# Editing a nanobody against Gar1

The target is Gar1, an H/ACA RNA-protein complex component from Thermoplasmata.

Target sequence: MELLGIVEGITSEGHALVRCASVPELGSAVFDKDRNRIGSVKRILGPVDEPYASVSGEGVSGSLKGAKVYSGQGGNNGRNRGKGRKH

Starting nanobody, numbered sequentially along the chain: QVQLQESGGGLEQPGGSLRLSCATSGVIGRILAMGWYRQAPGKQRELVATFLGRSRIKYADFVEGRFTISRDNAKNTVYLQMNGLRPEDTAVYYCHALIGTGGWEEYNSYWGQGTQVTVSS

All structures and outcomes here are computed, with each verdict resting on a predicted interface's score rather than an experiment.

Step 1. The CDR3 edit E105L scores far below the starting design, which remains the current lead. The binder's Glu105 only grazes the target's Ile44 and Leu45, yet with leucine the nanobody cannot be placed reliably. Such light contact does not explain so large a loss.

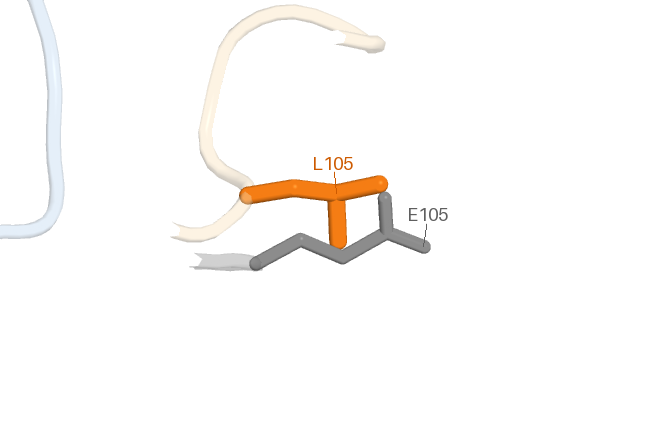
E105L, with the old side chain gray and the new one orange; target residues, blue in the close-ups, are too distant to be drawn here. These views use one predicted model apiece and draw its polar contacts as dashes; the text counts only contacts that most of the models share.

Step 2. R30L, in CDR1, is far inferior by the score and is dropped. Arg30 rests against the target's Val48, whereas the leucine variant has no dependable predicted pose. Leucine could in principle pack against valine, so arginine's reach or charge may be what matters.

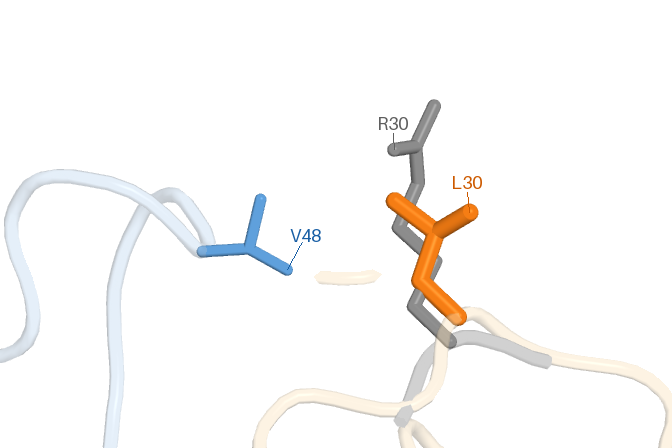
R30L beside the target's Val48.

Step 3. With T50S in CDR2, the modelled interaction gets stronger, and this variant becomes the current lead. Thr50 packs against the target's Val23, which the smaller serine only brushes. The nanobody shifts: its Lys58 trades a salt bridge to Gar1's Glu2 for a hydrogen bond to the Ala21 backbone, and its Leu98 reaches Gar1's Pro24, while its Gly103 loses a backbone hydrogen bond to Gar1's Gly46. Removing a methyl group may allow a better overall fit.

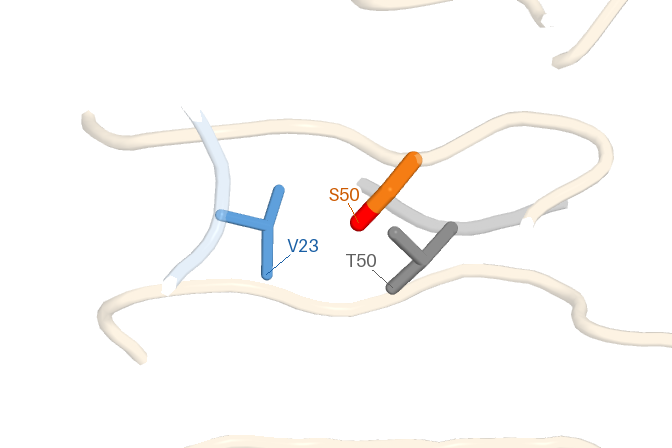
T50S beside the target's Val23.

Step 4. S109H, in CDR3, is predicted to bind much more weakly than the current lead. Ser109 lies at the fringe of the interface near the target's Leu26, and histidine adds only glancing contact with Pro24 and Ile44. As the pose moves, some starting contacts return, but the binder's Tyr37, Arg54 and Lys58 lose hydrogen bonds to the target's Glu25, Asp49 and Ala21, respectively. The ring may displace the nanobody without packing well itself.

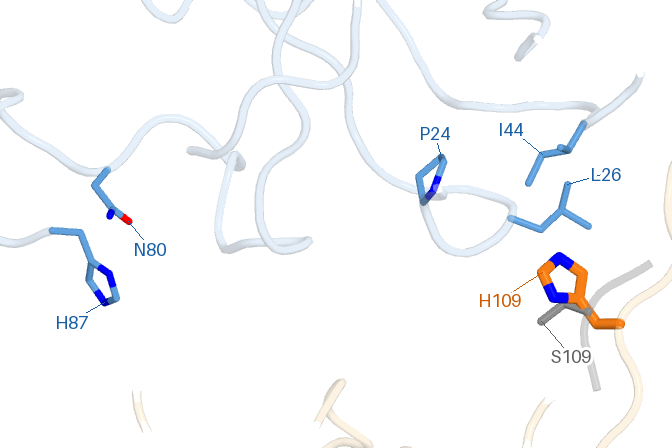
S109H with target residues including Pro24, Leu26 and Ile44.

Step 5. The CDR2 edit L52I scores about level with the current lead and is not kept. Leu52 lies against the target's Ser22 and Val23, while isoleucine holds only Val23. The shifted binder loses contacts with Gar1's Ala21, Pro24 and Asp49 but regains those with Glu2 and Gly46, and these exchanges may roughly cancel.

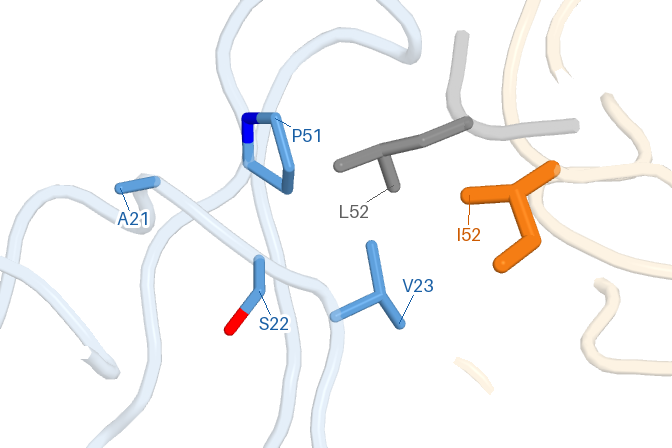
L52I with the target's Ala21, Ser22, Val23 and Pro51.

Step 6. At the same position, L52S scores below the current lead. Like isoleucine, serine keeps only the target's Val23, and the same contacts disappear elsewhere. Since isoleucine tolerates those losses, the likelier cause is that a small polar side chain covers this largely nonpolar patch poorly.

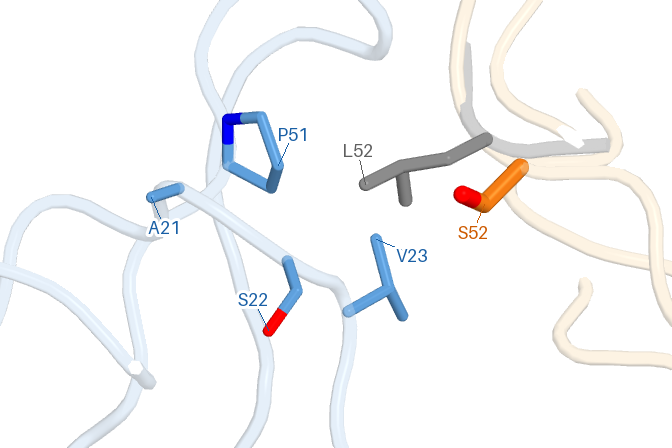
L52S with the target's Ala21, Ser22, Val23 and Pro51.

Step 7. R30Y, in CDR1, weakens the modelled interaction, so arginine stays. Tyrosine still meets the target's Val48, but the pose changes and CDR2 loses its packing with Gar1's Ser22 and its hydrogen bonds to Ala21 and Asp49. Together with R30L, this suggests that arginine supplies something beyond a surface for Val48 to rest on.

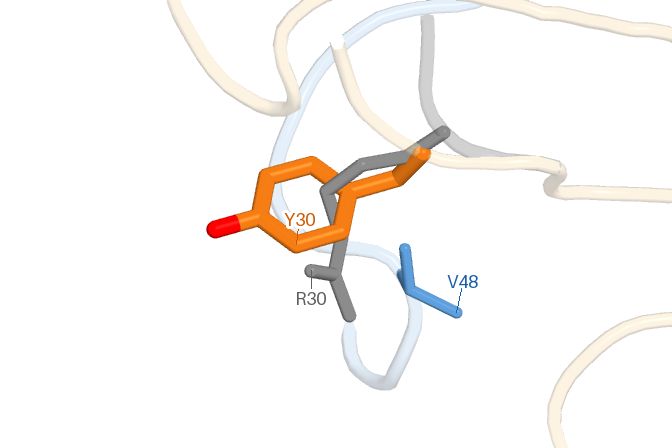
R30Y beside the target's Val48.

Step 8. L52F, in CDR2, is superior by the score and joins T50S in the current lead. Phenylalanine keeps leucine's contacts with the target's Ser22 and Val23 and extends to Pro24 and Pro51. Aromatic rings pack well against proline, which plausibly accounts for the gain. In the adjusted pose, the binder's Tyr107 exchanges packing against Gar1's Val48 for a hydrogen bond to that residue's backbone.

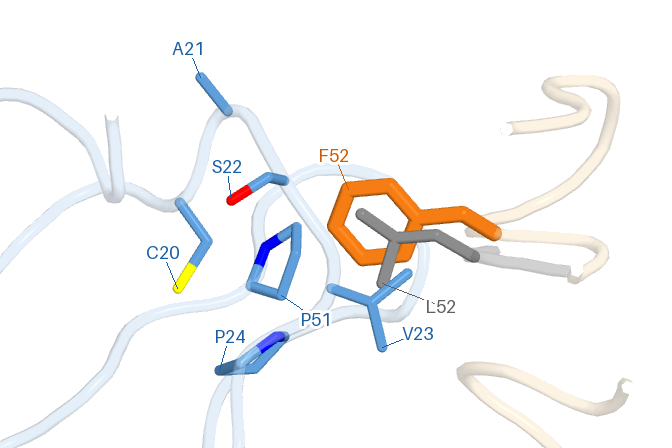
L52F with the target's Cys20 through Pro24 and Pro51.

Step 9. Adding a hydroxyl to that ring, F52Y, makes the modelled interaction much weaker. Tyrosine retains the target's Val23 but gives up Ser22, Pro24 and Pro51, and the displaced binder also loses its hydrogen bond to Gar1's Ala21. The site may offer neither room nor a polar partner for the hydroxyl.

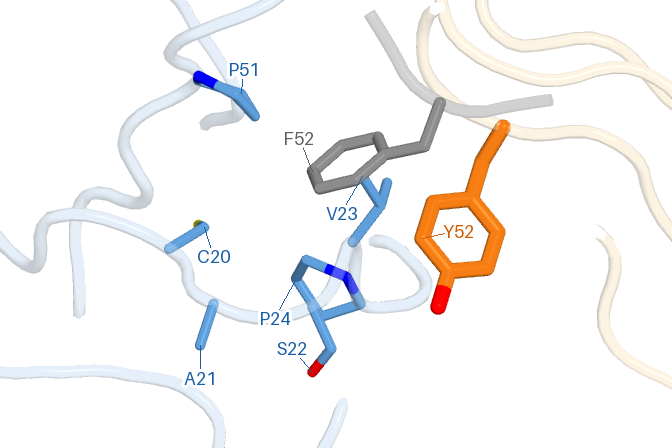
F52Y with the target's Cys20 through Pro24 and Pro51.

Step 10. Y107I, in CDR3, falls far below the current lead by the score. Tyr107 pairs backbone to backbone with the target's Ile44, lies along Ile44, Leu45 and Gly46, and hydrogen bonds to the backbone at Gly46 and Val48. With isoleucine, no convincing arrangement of the complex emerges. A short, branched side chain without a hydroxyl probably cannot reproduce this combination of packing and polar bonding.

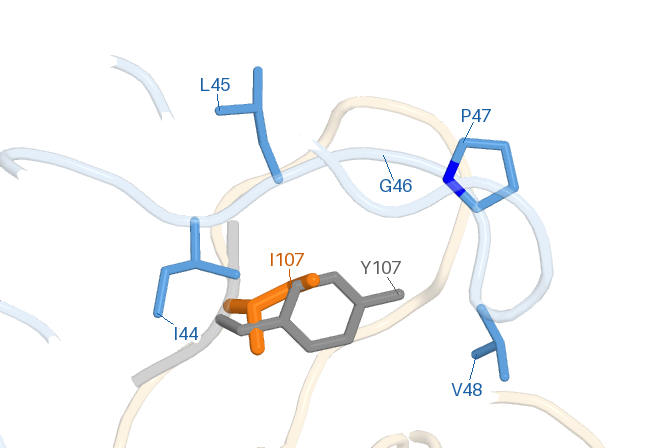
Y107I laid onto the earlier design's pose, with the target's Ile44 through Val48.

Step 11. The CDR2 variant F52M is predicted to bind far more weakly, so phenylalanine stays. Of the ring's partners on the target, methionine keeps only Val23, and the shift pulls the binder's Leu98 off Gar1's Pro24 and Ile44. Hydrophobicity alone seems insufficient, perhaps because a flexible chain lacks the flat face that spans the prolines.

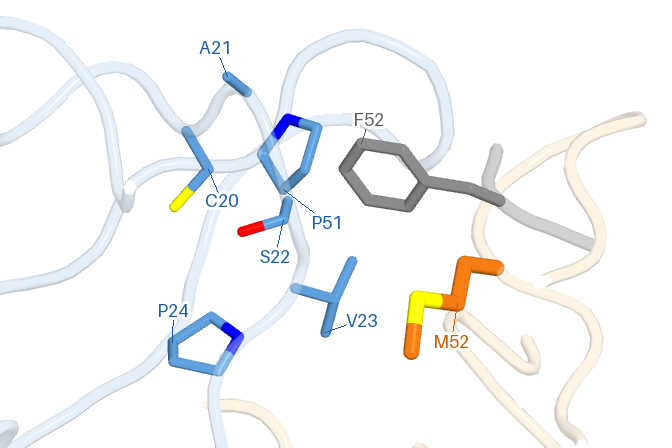
F52M with the target's Cys20 through Pro24 and Pro51.

Step 12. L32I, in CDR1, is far inferior to the current lead by the score. Both isomers sit against the target's Val48 and Pro51. The binder's Tyr107 loses its hydrogen bond to the Val48 backbone, while its Phe52 gains contact with Gar1's Cys20 and Ala21. Branching nearer the backbone may fit poorly, but these contacts do not explain the size of the drop.

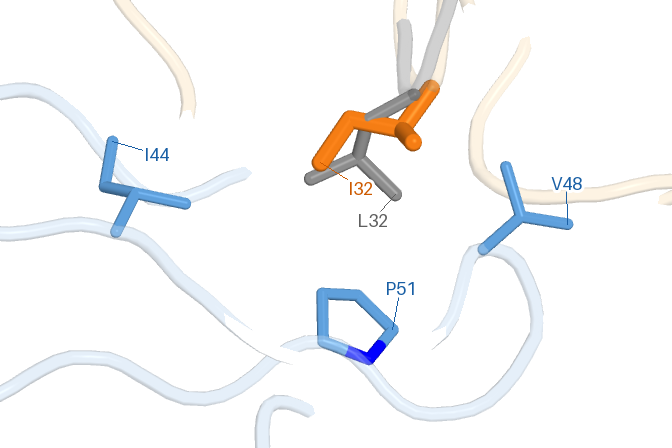
L32I with the target's Ile44, Val48 and Pro51.

Step 13. With G53A in CDR2, the design scores below the current lead. Gly53 skims the target's Val48, and alanine adds only faint contact with Asp49. The contacts give no clear reason, though the loop may favor a backbone shape that glycine adopts more easily.

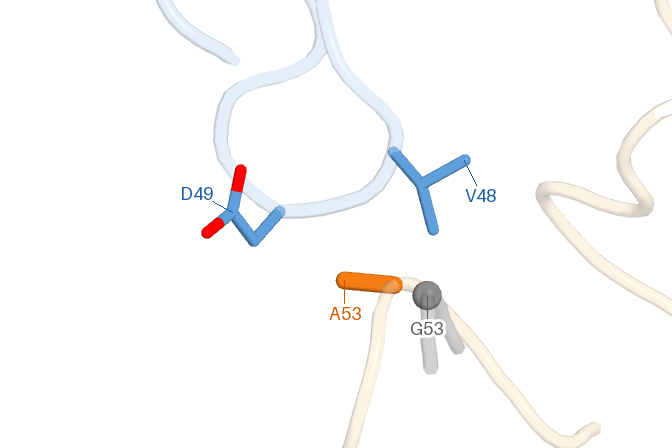
G53A with the target's Val48 and Asp49.

Step 14. L98V, in CDR3, leaves the modelled interaction much weaker and is discarded. Leu98 spans the target's Pro24 and Ile44, whereas valine, one carbon shorter, reaches only Ile44. The binder's Leu32, Phe52 and Trp111 pick up packing against Gar1's Pro24, Ala21 and Glu25, respectively, but these additions apparently cannot replace a side chain that bridges two segments of the target.

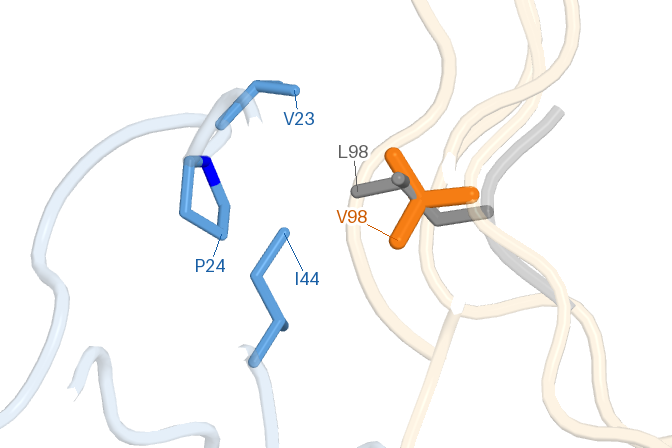
L98V with the target's Val23, Pro24 and Ile44.

Step 15. The CDR2 variant R54S is predicted to bind more tightly and becomes the current lead. Arg54 lies against the target's Asp49 and forms a salt bridge with it, whereas serine engages Asp49 through backbone and side-chain hydrogen bonds. The binder's Lys58 and Tyr107 also gain packing against Gar1's Val23 and Val48, respectively. Compact hydrogen bonding may cost less than immobilizing a long, flexible arginine.

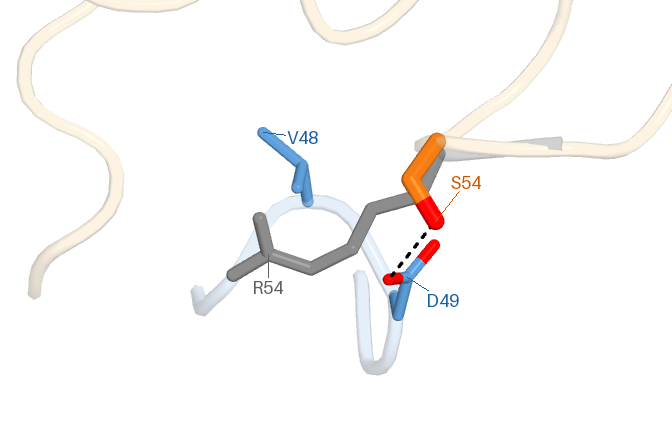
R54S with the target's Val48 and Asp49.

Step 16. W104H, in CDR3, is comparable to the current lead by the score, and tryptophan stays. Trp104 rests against the target's Leu45 and Tyr52, while histidine makes no consistent contact with Gar1. The binder's Lys58 also comes away from the target's Val23. These losses do not explain the even result, so the tryptophan's packing may contribute less than its size suggests.

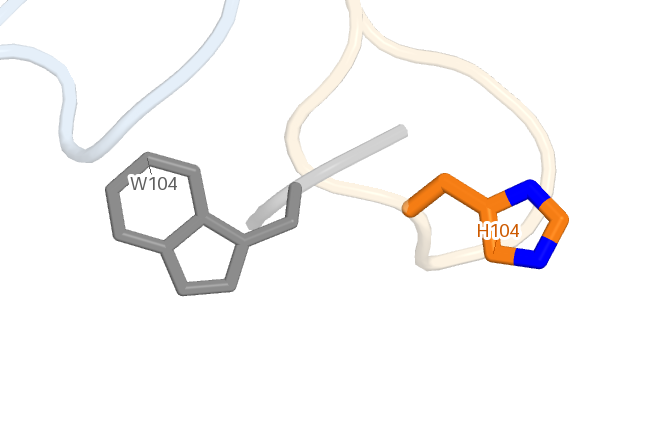
W104H, with the old binder laid onto the new pose and no target residue near enough to be drawn.

The best design overall carries T50S, L52F and R54S, all in CDR2. It scores far above the starting nanobody, and its interface is predicted with confidence.

Final sequence: QVQLQESGGGLEQPGGSLRLSCATSGVIGRILAMGWYRQAPGKQRELVASFFGSSRIKYADFVEGRFTISRDNAKNTVYLQMNGLRPEDTAVYYCHALIGTGGWEEYNSYWGQGTQVTVSS

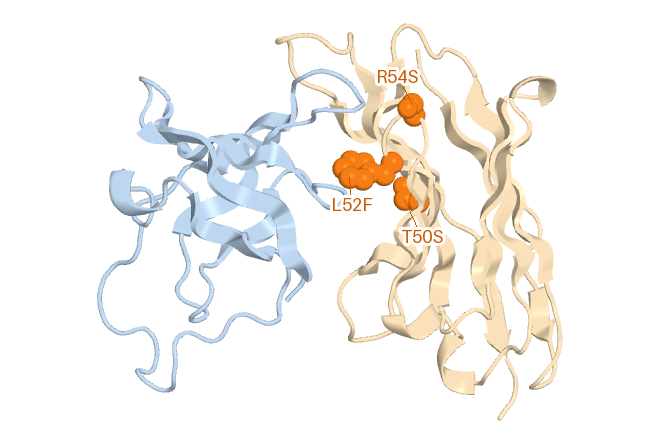
The whole final complex, with Gar1 pale blue, the nanobody pale orange and the side chains that differ from the start as orange spheres.

The predictions favor a binder that covers two stretches of Gar1, Ala21 to Glu25 and Arg43 to Tyr52, with closely fitted nonpolar side chains and hydrogen bonds to the target's backbone. On the binder, this means tyrosine at 107 along Gar1's Ile44 to Val48, phenylalanine at 52 against Val23 and the two nearby prolines, leucine at 32 against Val48 and Pro51, and leucine at 98 between Pro24 and Ile44. Small residues are preferred around the phenylalanine: serine at 50, glycine at 53, and serine at 54 to hydrogen bond with Gar1's Asp49. The binder's Arg30, Glu105 and Ser109 outscore the replacements tried despite their modest contacts, while position 104 accepts either tryptophan or histidine.

The predictions disfavor serine, tyrosine or methionine at binder position 52, and side chains that branch next to the backbone at 32, 98 or 107. At these packing positions, even a chemically conservative edit can carry a large predicted cost.